# Mutating a nanobody against a PqqD family protein

The target is a PqqD family protein from a Deltaproteobacteria bacterium: MRDPPERRNPVKQECERFSPDTIVQATPGKTFSAVEDEVVILDLEKGTYFALDEVGRFVWERLQAPKGVEELEAAILETYEVEPDVCRNDLLELLADLDRQGLIEIVE

The starting nanobody, numbered sequentially rather than by an antibody scheme: QVQLVESGGGLVQPGGRLRLSCAASGFTSPILLMQWYRQSPGTERELVAAITIEFGVTDYGDSVKGRFTISRDNAKTTVYLEMNSLKPEDTATYYCSALTLEGRYWGRGTQVTVSS

Modelled complex:
Amino acid sequence: MRDPPERRNPVKQECERFSPDTIVQATPGKTFSAVEDEVVILDLEKGTYFALDEVGRFVWERLQAPKGVEELEAAILETYEVEPDVCRNDLLELLADLDRQGLIEIVE
Amino acid sequence: QVQLVESGGGLVQPGGRLRLSCAASGFTSPILLMQWYRQSPGTERELVAAITIEFGVTDYGDSVKGRFTISRDNAKTTVYLEMNSLKPEDTATYYCSALTLEGRYWGRGTQVTVSS
């Protein structure tokens, strides 16, 4: 019998990069366009795009400058009617997705 | 009916110049990005240049930087590729591409031949 799965699976490890005081920002030079309530982030070199829904767009627009994770969470809770635990989980998943796509970076 | 129609290809001497055009028509979704690609026999398609339609932000492949310029008309329905200081290595079929939320579309291509 193999040992239990490693505590730091890929998804969990990516979420652990983002503590409440972690500062993140959009990777410089990314081009994006607003389409209705969403935003489309373009990769001119790859010829691809990444689309974000309304809340994702809200976060993306704020990440055009360095922002703390806790600061982003607070802004979402102030603007939208969502449960705090749902907000935190959704925000961390969004940041992990953006990080995986090279669309954000942690500011040290 | 979605169409991308390239024109302006031809035969030119090394050091010469050409201007390619790509006219887009029939799109019902906004075009986000238009690109020029090129391909020589036996090679993969290579990105030459890209331009965002709304804001006019451009990017270029390393091999053409400083020699080629991508632009768009005021109506944002046609993109151009000004090719200067042409080299034999630029010989290829040049394809126009348009990226929309519904997918990527390709033109049929126009041949550029740089030869003495």

All structures and effects on binding here are a model's predictions, presumably reasonable guesses, and none has been measured.

## E54L + L99W + R104H

The calculation strongly disfavors E54L + L99W + R104H relative to the starting design. In that design, the binder's E54 (CDR2) hydrogen-bonds to target S33. In CDR3, L99 lies against target G47, T48 and Y49, and R104 hydrogen-bonds to the backbone of target K46.

The variant has no reliable pose, so its new contacts are unknown. Leucine's side chain cannot hydrogen-bond, tryptophan needs much more room, and histidine lacks arginine's reach. Any of these could matter. The starting sequence remains the working design.

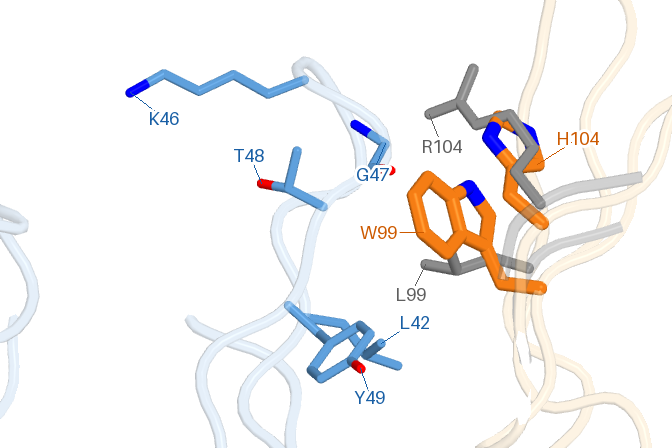
Binder mutations L99W and R104H, overlaid on the earlier pose near target K46, G47, T48 and Y49, with old side chains gray, new ones orange and target residues blue. Only one of the repeated predictions is pictured each time, with dashes for its possible hydrogen bonds; only those that persist from model to model count as bonds in the text.

## T52D + L101V

T52D + L101V ranks lower and is dropped. The binder's T52 (CDR2) rests on target T31, L42 and L44. Its L101 (CDR3) contacts target Y49 and makes a backbone hydrogen bond to it.

The model cannot place this variant with confidence. Aspartate would bring a charge beside the target's leucines, where shedding water is costly, while valine shortens the side chain next to Y49.

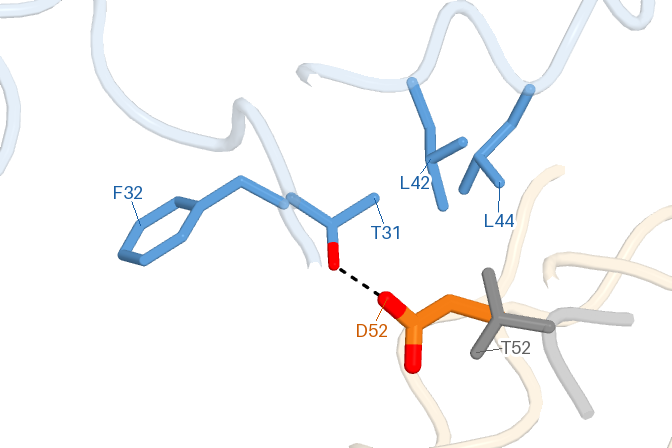
Binder mutation T52D beside target T31, F32, L42 and L44.

## L32F + A50S + L101I

With L32F + A50S + L101I, predicted binding is much weaker. In the working design, binder L32 (CDR1) contacts target L42, and binder A50 (CDR2) contacts target L44. No dependable pose emerges to replace that picture.

Phenylalanine adds bulk, serine adds a hydroxyl at a nonpolar contact, and isoleucine moves the branch at 101 closer to the backbone. Even conservative swaps can alter a fit, though their effects cannot be separated here.

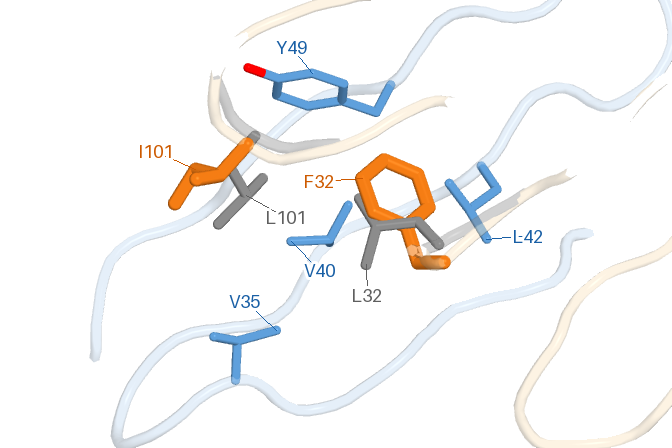
Binder mutations L32F and L101I, overlaid on the earlier pose near target V35, V40, L42 and Y49.

## L33P + L99F + T100S

L33P + L99F + T100S comes out far behind in the prediction. Binder L33 (CDR1) sits against target L44 and G47, whereas binder T100 (CDR3) only grazes target Y49.

The variant's placement is uncertain. Proline removes a backbone NH and may distort the end of CDR1, and phenylalanine substitutes a rigid ring for the leucine lying along target G47 to Y49.

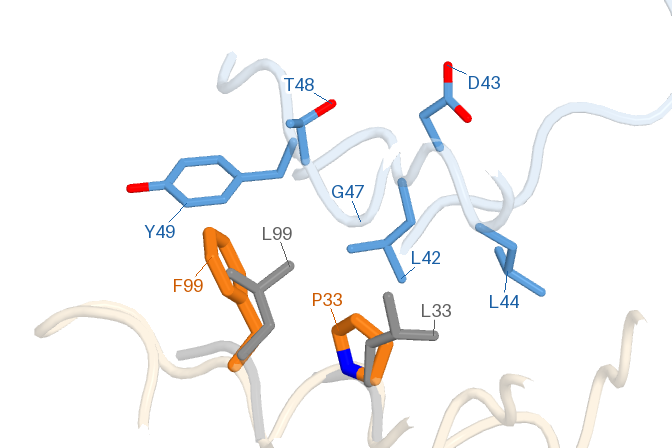
Binder mutations L99F and L33P, overlaid on the earlier pose near target L42, L44, G47, T48 and Y49.

## L33G + T58L + L101M

L33G + T58L + L101M ranks far lower, leaving the working design unchanged. Glycine removes the binder side chain that meets target L44 and G47, and methionine puts a more flexible chain beside target Y49. Binder T58 (CDR2) has only marginal contact with target L44. Without a trustworthy pose, lost packing at 33 is a plausible explanation but no more.

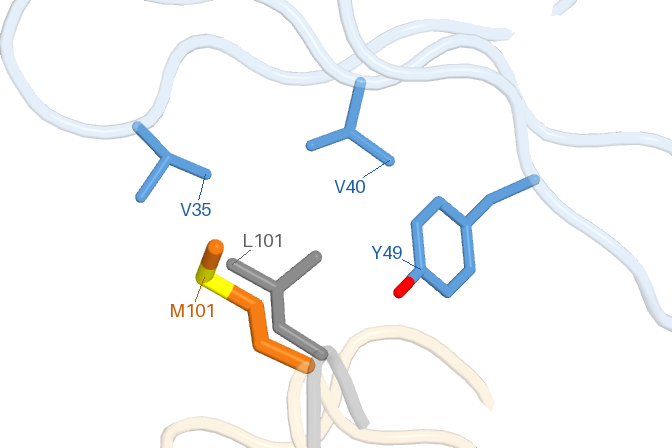
Binder mutation L101M, overlaid on the earlier pose near target V35, V40 and Y49.

## T52A + V57A + D59I

The calculation favors T52A + V57A + D59I, which becomes the working design. All three positions lie in CDR2. Alanine at 52 only brushes target T31, L42 and L44, where threonine was in firm contact. Alanine at 57 likewise loosens the contact with target T31, while grazing L44.

At 59, aspartate lay against target L44, and isoleucine reaches both L44 and E45. Binder L33 also gains contact with target L42. Removing a negative charge beside a leucine and near a glutamate makes chemical sense, although the gain belongs to the three mutations together.

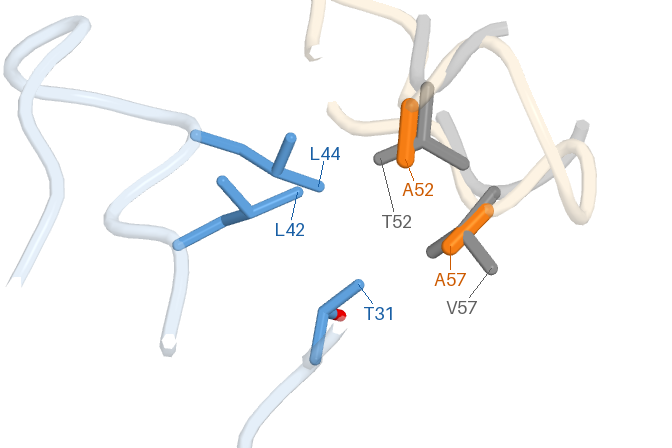
Binder mutations T52A and V57A beside target T31, L42 and L44.

## T100I + L101G

Predicted binding is far weaker for T100I + L101G, and no credible pose is found. Isoleucine enlarges a binder residue that hardly meets target Y49, while glycine removes the neighboring side chain that does rest on it. Glycine can still form backbone hydrogen bonds, but its flexibility may make the one to Y49 harder to hold.

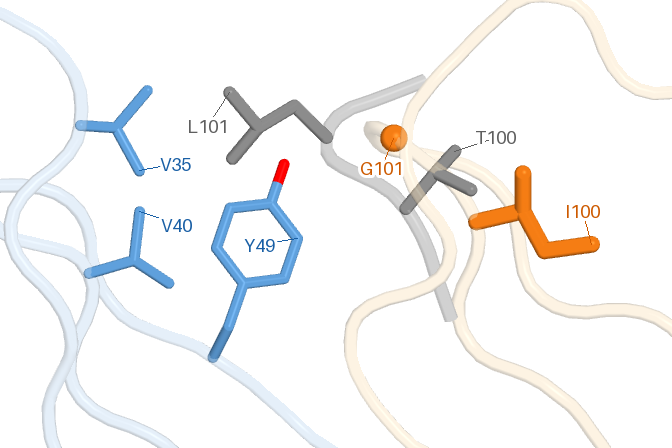
Binder mutations L101G and T100I near target V35, V40 and Y49.

## A50P + A57G + R104Y

A50P + A57G + R104Y comes out behind in the prediction and is set aside. Proline keeps the binder's contact with target L44, and glycine at 57 loses a light touch on target T31. Tyrosine at 104 trades arginine's hydrogen bond to the target K46 backbone for one to the G47 backbone, and also lies against G47.

Elsewhere, binder Q35 (CDR1) and F55 (CDR2) gain contact with target G47 and T31, respectively. However, Q35 loses its hydrogen bond to the target L44 backbone, binder L33 leaves L44, and binder L32 leaves target L42. The new contacts apparently do not compensate for this loosening of CDR1.

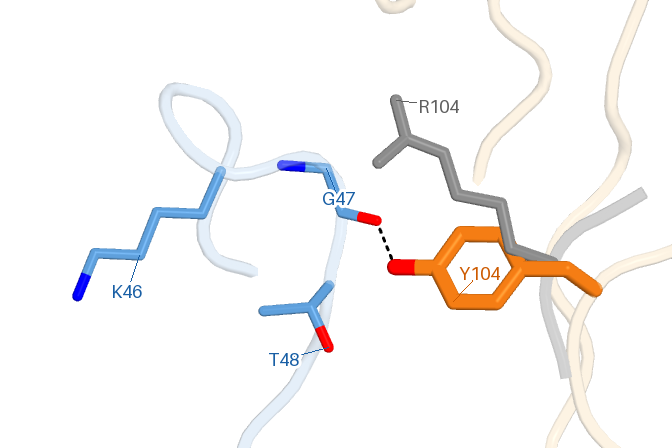
Binder mutation R104Y beside target K46, G47 and T48.

## M34V + A57D

M34V + A57D ranks higher, and both mutations are carried forward. Where binder A57 only skimmed target T31 and L44, aspartate sits against T31 and hydrogen-bonds to it. A threonine hydroxyl is a natural partner for a carboxylate.

Binder L33 gives up its contact with target L42. Position 34 (CDR1) makes no steady target contact as either methionine or valine. The new hydrogen bond is the visible explanation, but an indirect effect of V34 remains possible.

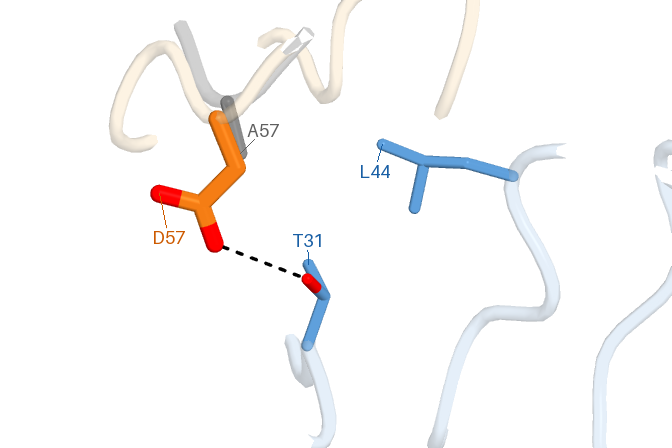
Binder mutation A57D beside target T31 and L44.

## A50V + L99F

A50V + L99F is heavily disfavored by the calculation. Both mutations enlarge a binder side chain that already meets the target, at L44 for position 50 and at G47 to Y49 for position 99. The model settles on no reliable arrangement. Crowding is a reasonable guess, since extra nonpolar surface helps only where there is room for it.

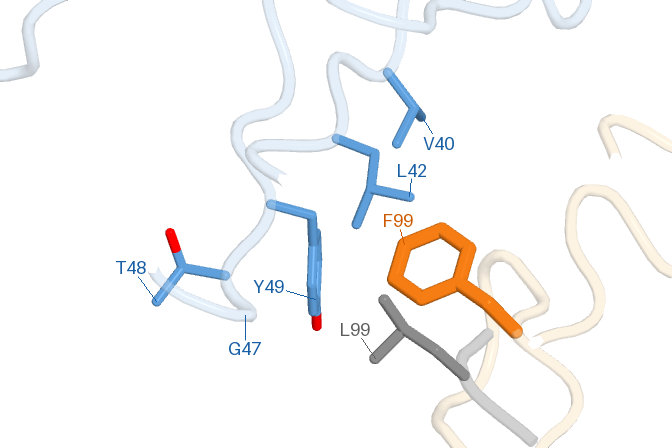
Binder mutation L99F near target V40, L42, G47, T48 and Y49.

## A52L + T100M

A52L + T100M falls far behind in the prediction. Leucine turns the binder's light contacts with target T31, L42 and L44 into close ones, while methionine, like threonine, only grazes target Y49.

Meanwhile, binder E54 loses its hydrogen bond to target S33, and binder D57 loses both its hydrogen bond and its packing with target T31. The larger residue at 52 may displace the rest of CDR2, so a fuller contact at one position need not improve the interface.

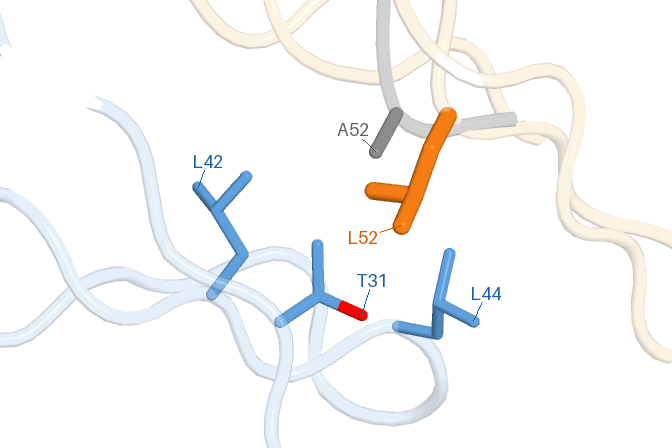
Binder mutation A52L beside target T31, L42 and L44.

## L32I + L99N + L101G

For L32I + L99N + L101G, predicted binding is much weaker. In the current working design, binder L32 contacts target V40 and L42, and binder L101 contacts target V35 as well as Y49. With L99, they cover a largely nonpolar stretch of the target's strands.

The variant reshapes one leucine, makes another polar and strips away the last. Its pose is unresolved, but it probably covers that surface less well.

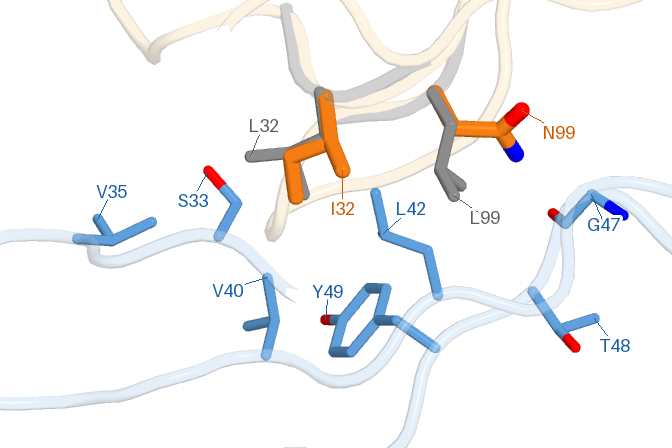
Binder mutations L99N and L32I, overlaid on the earlier pose near target V40, L42, G47, T48 and Y49.

## F55K + D57S + L99Y

F55K + D57S + L99Y ranks well below the working design, by a large margin. Lysine adds a charge where binder F55 brushes target F32, and serine shortens the residue that hydrogen-bonds to target T31. The new contacts cannot be read reliably. Tyrosine follows tryptophan and phenylalanine as an aromatic at 99 in a poorly ranked variant, which suggests that a ring fits badly along target G47 to Y49.

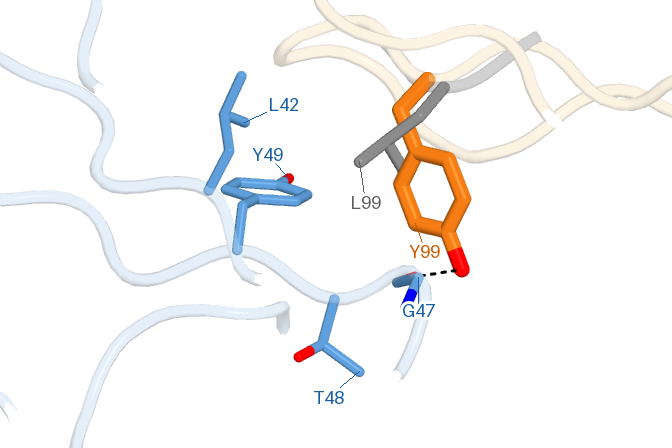
Binder mutation L99Y near target L42, G47, T48 and Y49.

## A52I + T100N

The calculation strongly disfavors A52I + T100N. Isoleucine presses on target T31, L42 and L44, which alanine only skimmed, and asparagine stays marginal at target Y49. Binder L33 gains contact with target L42, but binder L32, D57 and L99 lose their packing with target V40, T31 and G47, respectively.

As with leucine, bulk at 52 seems to cost contacts elsewhere. Both variants also mutate T100, however, so position 52 is not isolated.

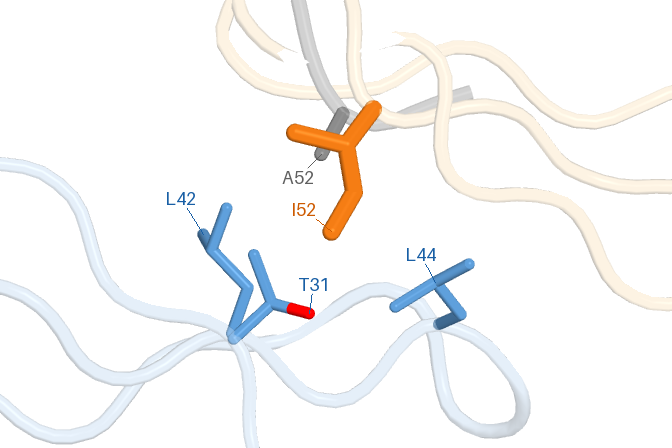
Binder mutation A52I beside target T31, L42 and L44.

## A50I + T58V + L99S

A50I + T58V + L99S comes out far behind, with no convincing pose in the prediction. Isoleucine adds bulk against target L44, valine removes a hydroxyl at the edge of that contact, and serine offers little to cover target G47 to Y49. Variants with larger, smaller and more polar residues at binder position 99 have all fared badly, suggesting that leucine's particular shape matters.

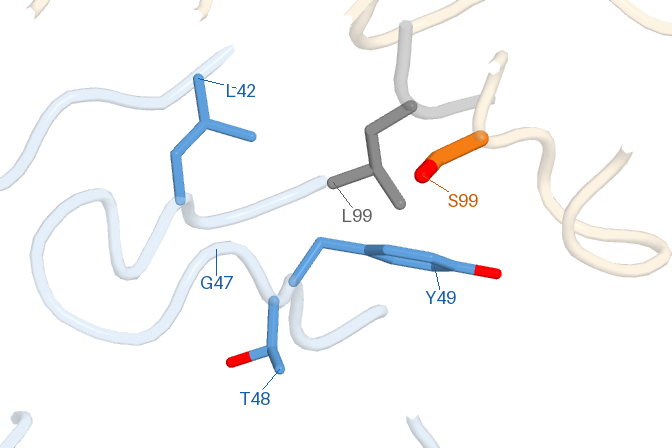
Binder mutation L99S near target L42, G47, T48 and Y49.

## A50P + E54D + D57G

Predicted binding is weaker with A50P + E54D + D57G. Proline again keeps contact with target L44. Binder E54 hydrogen-bonds to target S33 and the A34 backbone in the working design, but the shorter aspartate merely brushes S33. Glycine at 57 gives up the hydrogen bond and packing with target T31 and only grazes L44. CDR2 thus loses polar contacts and gains little in return, which may explain the decline.

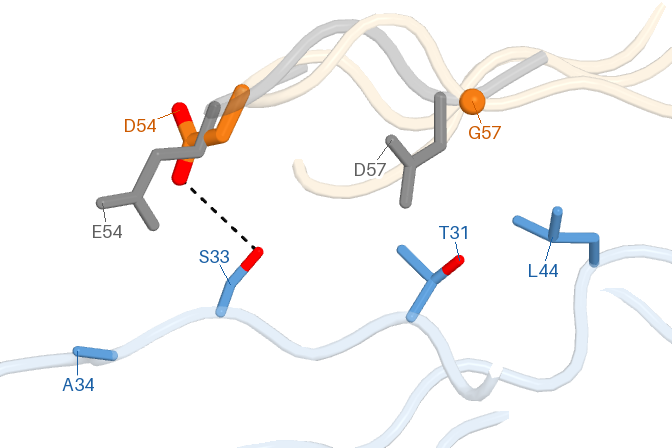
Binder mutations E54D and D57G near target T31, S33, A34 and L44.

## S29L + F55A + D57T

S29L + F55A + D57T comes out ahead in the prediction and becomes the working design. Binder position 57 exchanges its hydrogen bond and packing with target T31 for packing on L44, a contact that suits threonine's methyl group. Alanine at 55 lightly touches target T31, where phenylalanine brushed F32. Position 29 (CDR1) has no steady target contact before or after.

Binder E54 also loses its hydrogen bond to target S33, so neither that bond nor the one to T31 appears essential. Better coverage of L44 may contribute, but the contacts do not fully explain the gain.

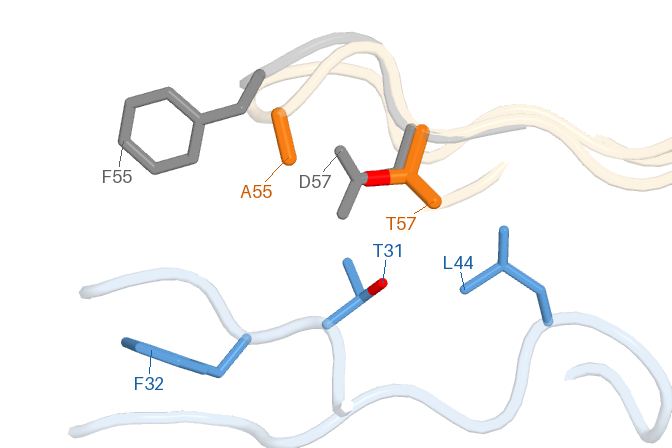
Binder mutations D57T and F55A near target T31, F32 and L44.

## L32E + T57S + I59L

L32E + T57S + I59L ranks lower and is not kept. Glutamate at binder position 32 hydrogen-bonds to target S33 and still contacts L42, but loses V40. Serine at 57 leaves target L44 to rest on T31 and hydrogen-bond to it. Leucine at 59 retains the contacts with target L44 and E45, and binder L101 gains one with target V40.

The added hydrogen bonds may not repay the lost packing and the cost of a charge beside target L42.

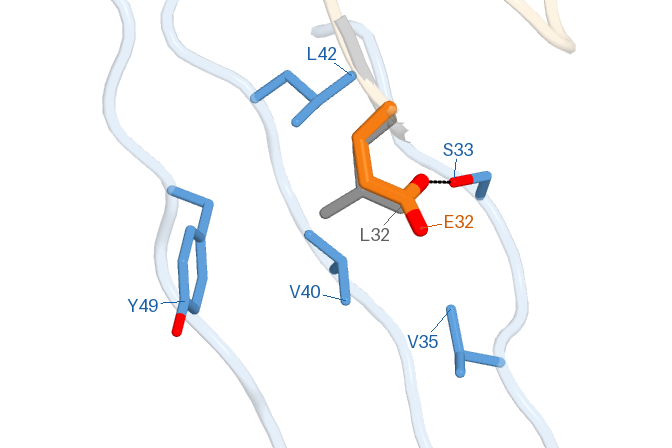
Binder mutation L32E near target S33, V35, V40, L42 and Y49.

## The final design

The best design overall carries S29L + M34V + T52A + F55A + V57T + D59I. It ranks far higher than the start, and its modelled interface is confident.

Final sequence: QVQLVESGGGLVQPGGRLRLSCAASGFTLPILLVQWYRQSPGTERELVAAIAIEAGTTIYGDSVKGRFTISRDNAKTTVYLEMNSLKPEDTATYYCSALTLEGRYWGRGTQVTVSS

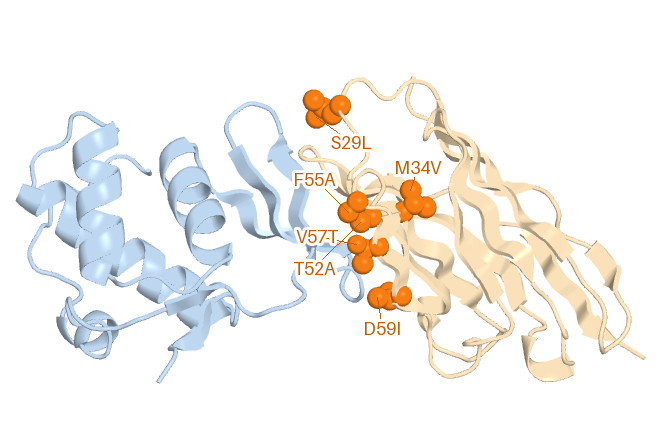
The whole final complex, with the target pale blue, the binder pale orange and side chains that differ from the start as orange spheres.

## What the target wants from a binder

The predictions favor close, mostly nonpolar coverage of target L44. The binder surrounds it with leucine at 33, alanines at 50 and 52, threonine at 57 and isoleucine at 59. Binder I59 and framework L47 also meet target E45. Position 57 is relatively tolerant, since alanine, aspartate and threonine each appear in a favored variant, although glycine and serine do not.

Along the target's strands, the predictions favor leucines: binder L32 on target V40 and L42, L99 on G47 to Y49, and L101 on V35 and Y49. The polar contacts to preserve are the hydrogen bonds from binder Q35 to the target L44 and E45 backbone, from R104 to the K46 backbone, and the backbone bond between L101 and Y49.

The calculation disfavors variants that replace any of the leucines at 32, 33, 99 and 101, put bulk at 50 or 52, or introduce a charge at 32 or 52. Because mutations always came in groups, these preferences are inferences. Overall, the predictions favor well-fitted side chains of modest size over extra bulk or hydrogen bonds gained at the expense of packing.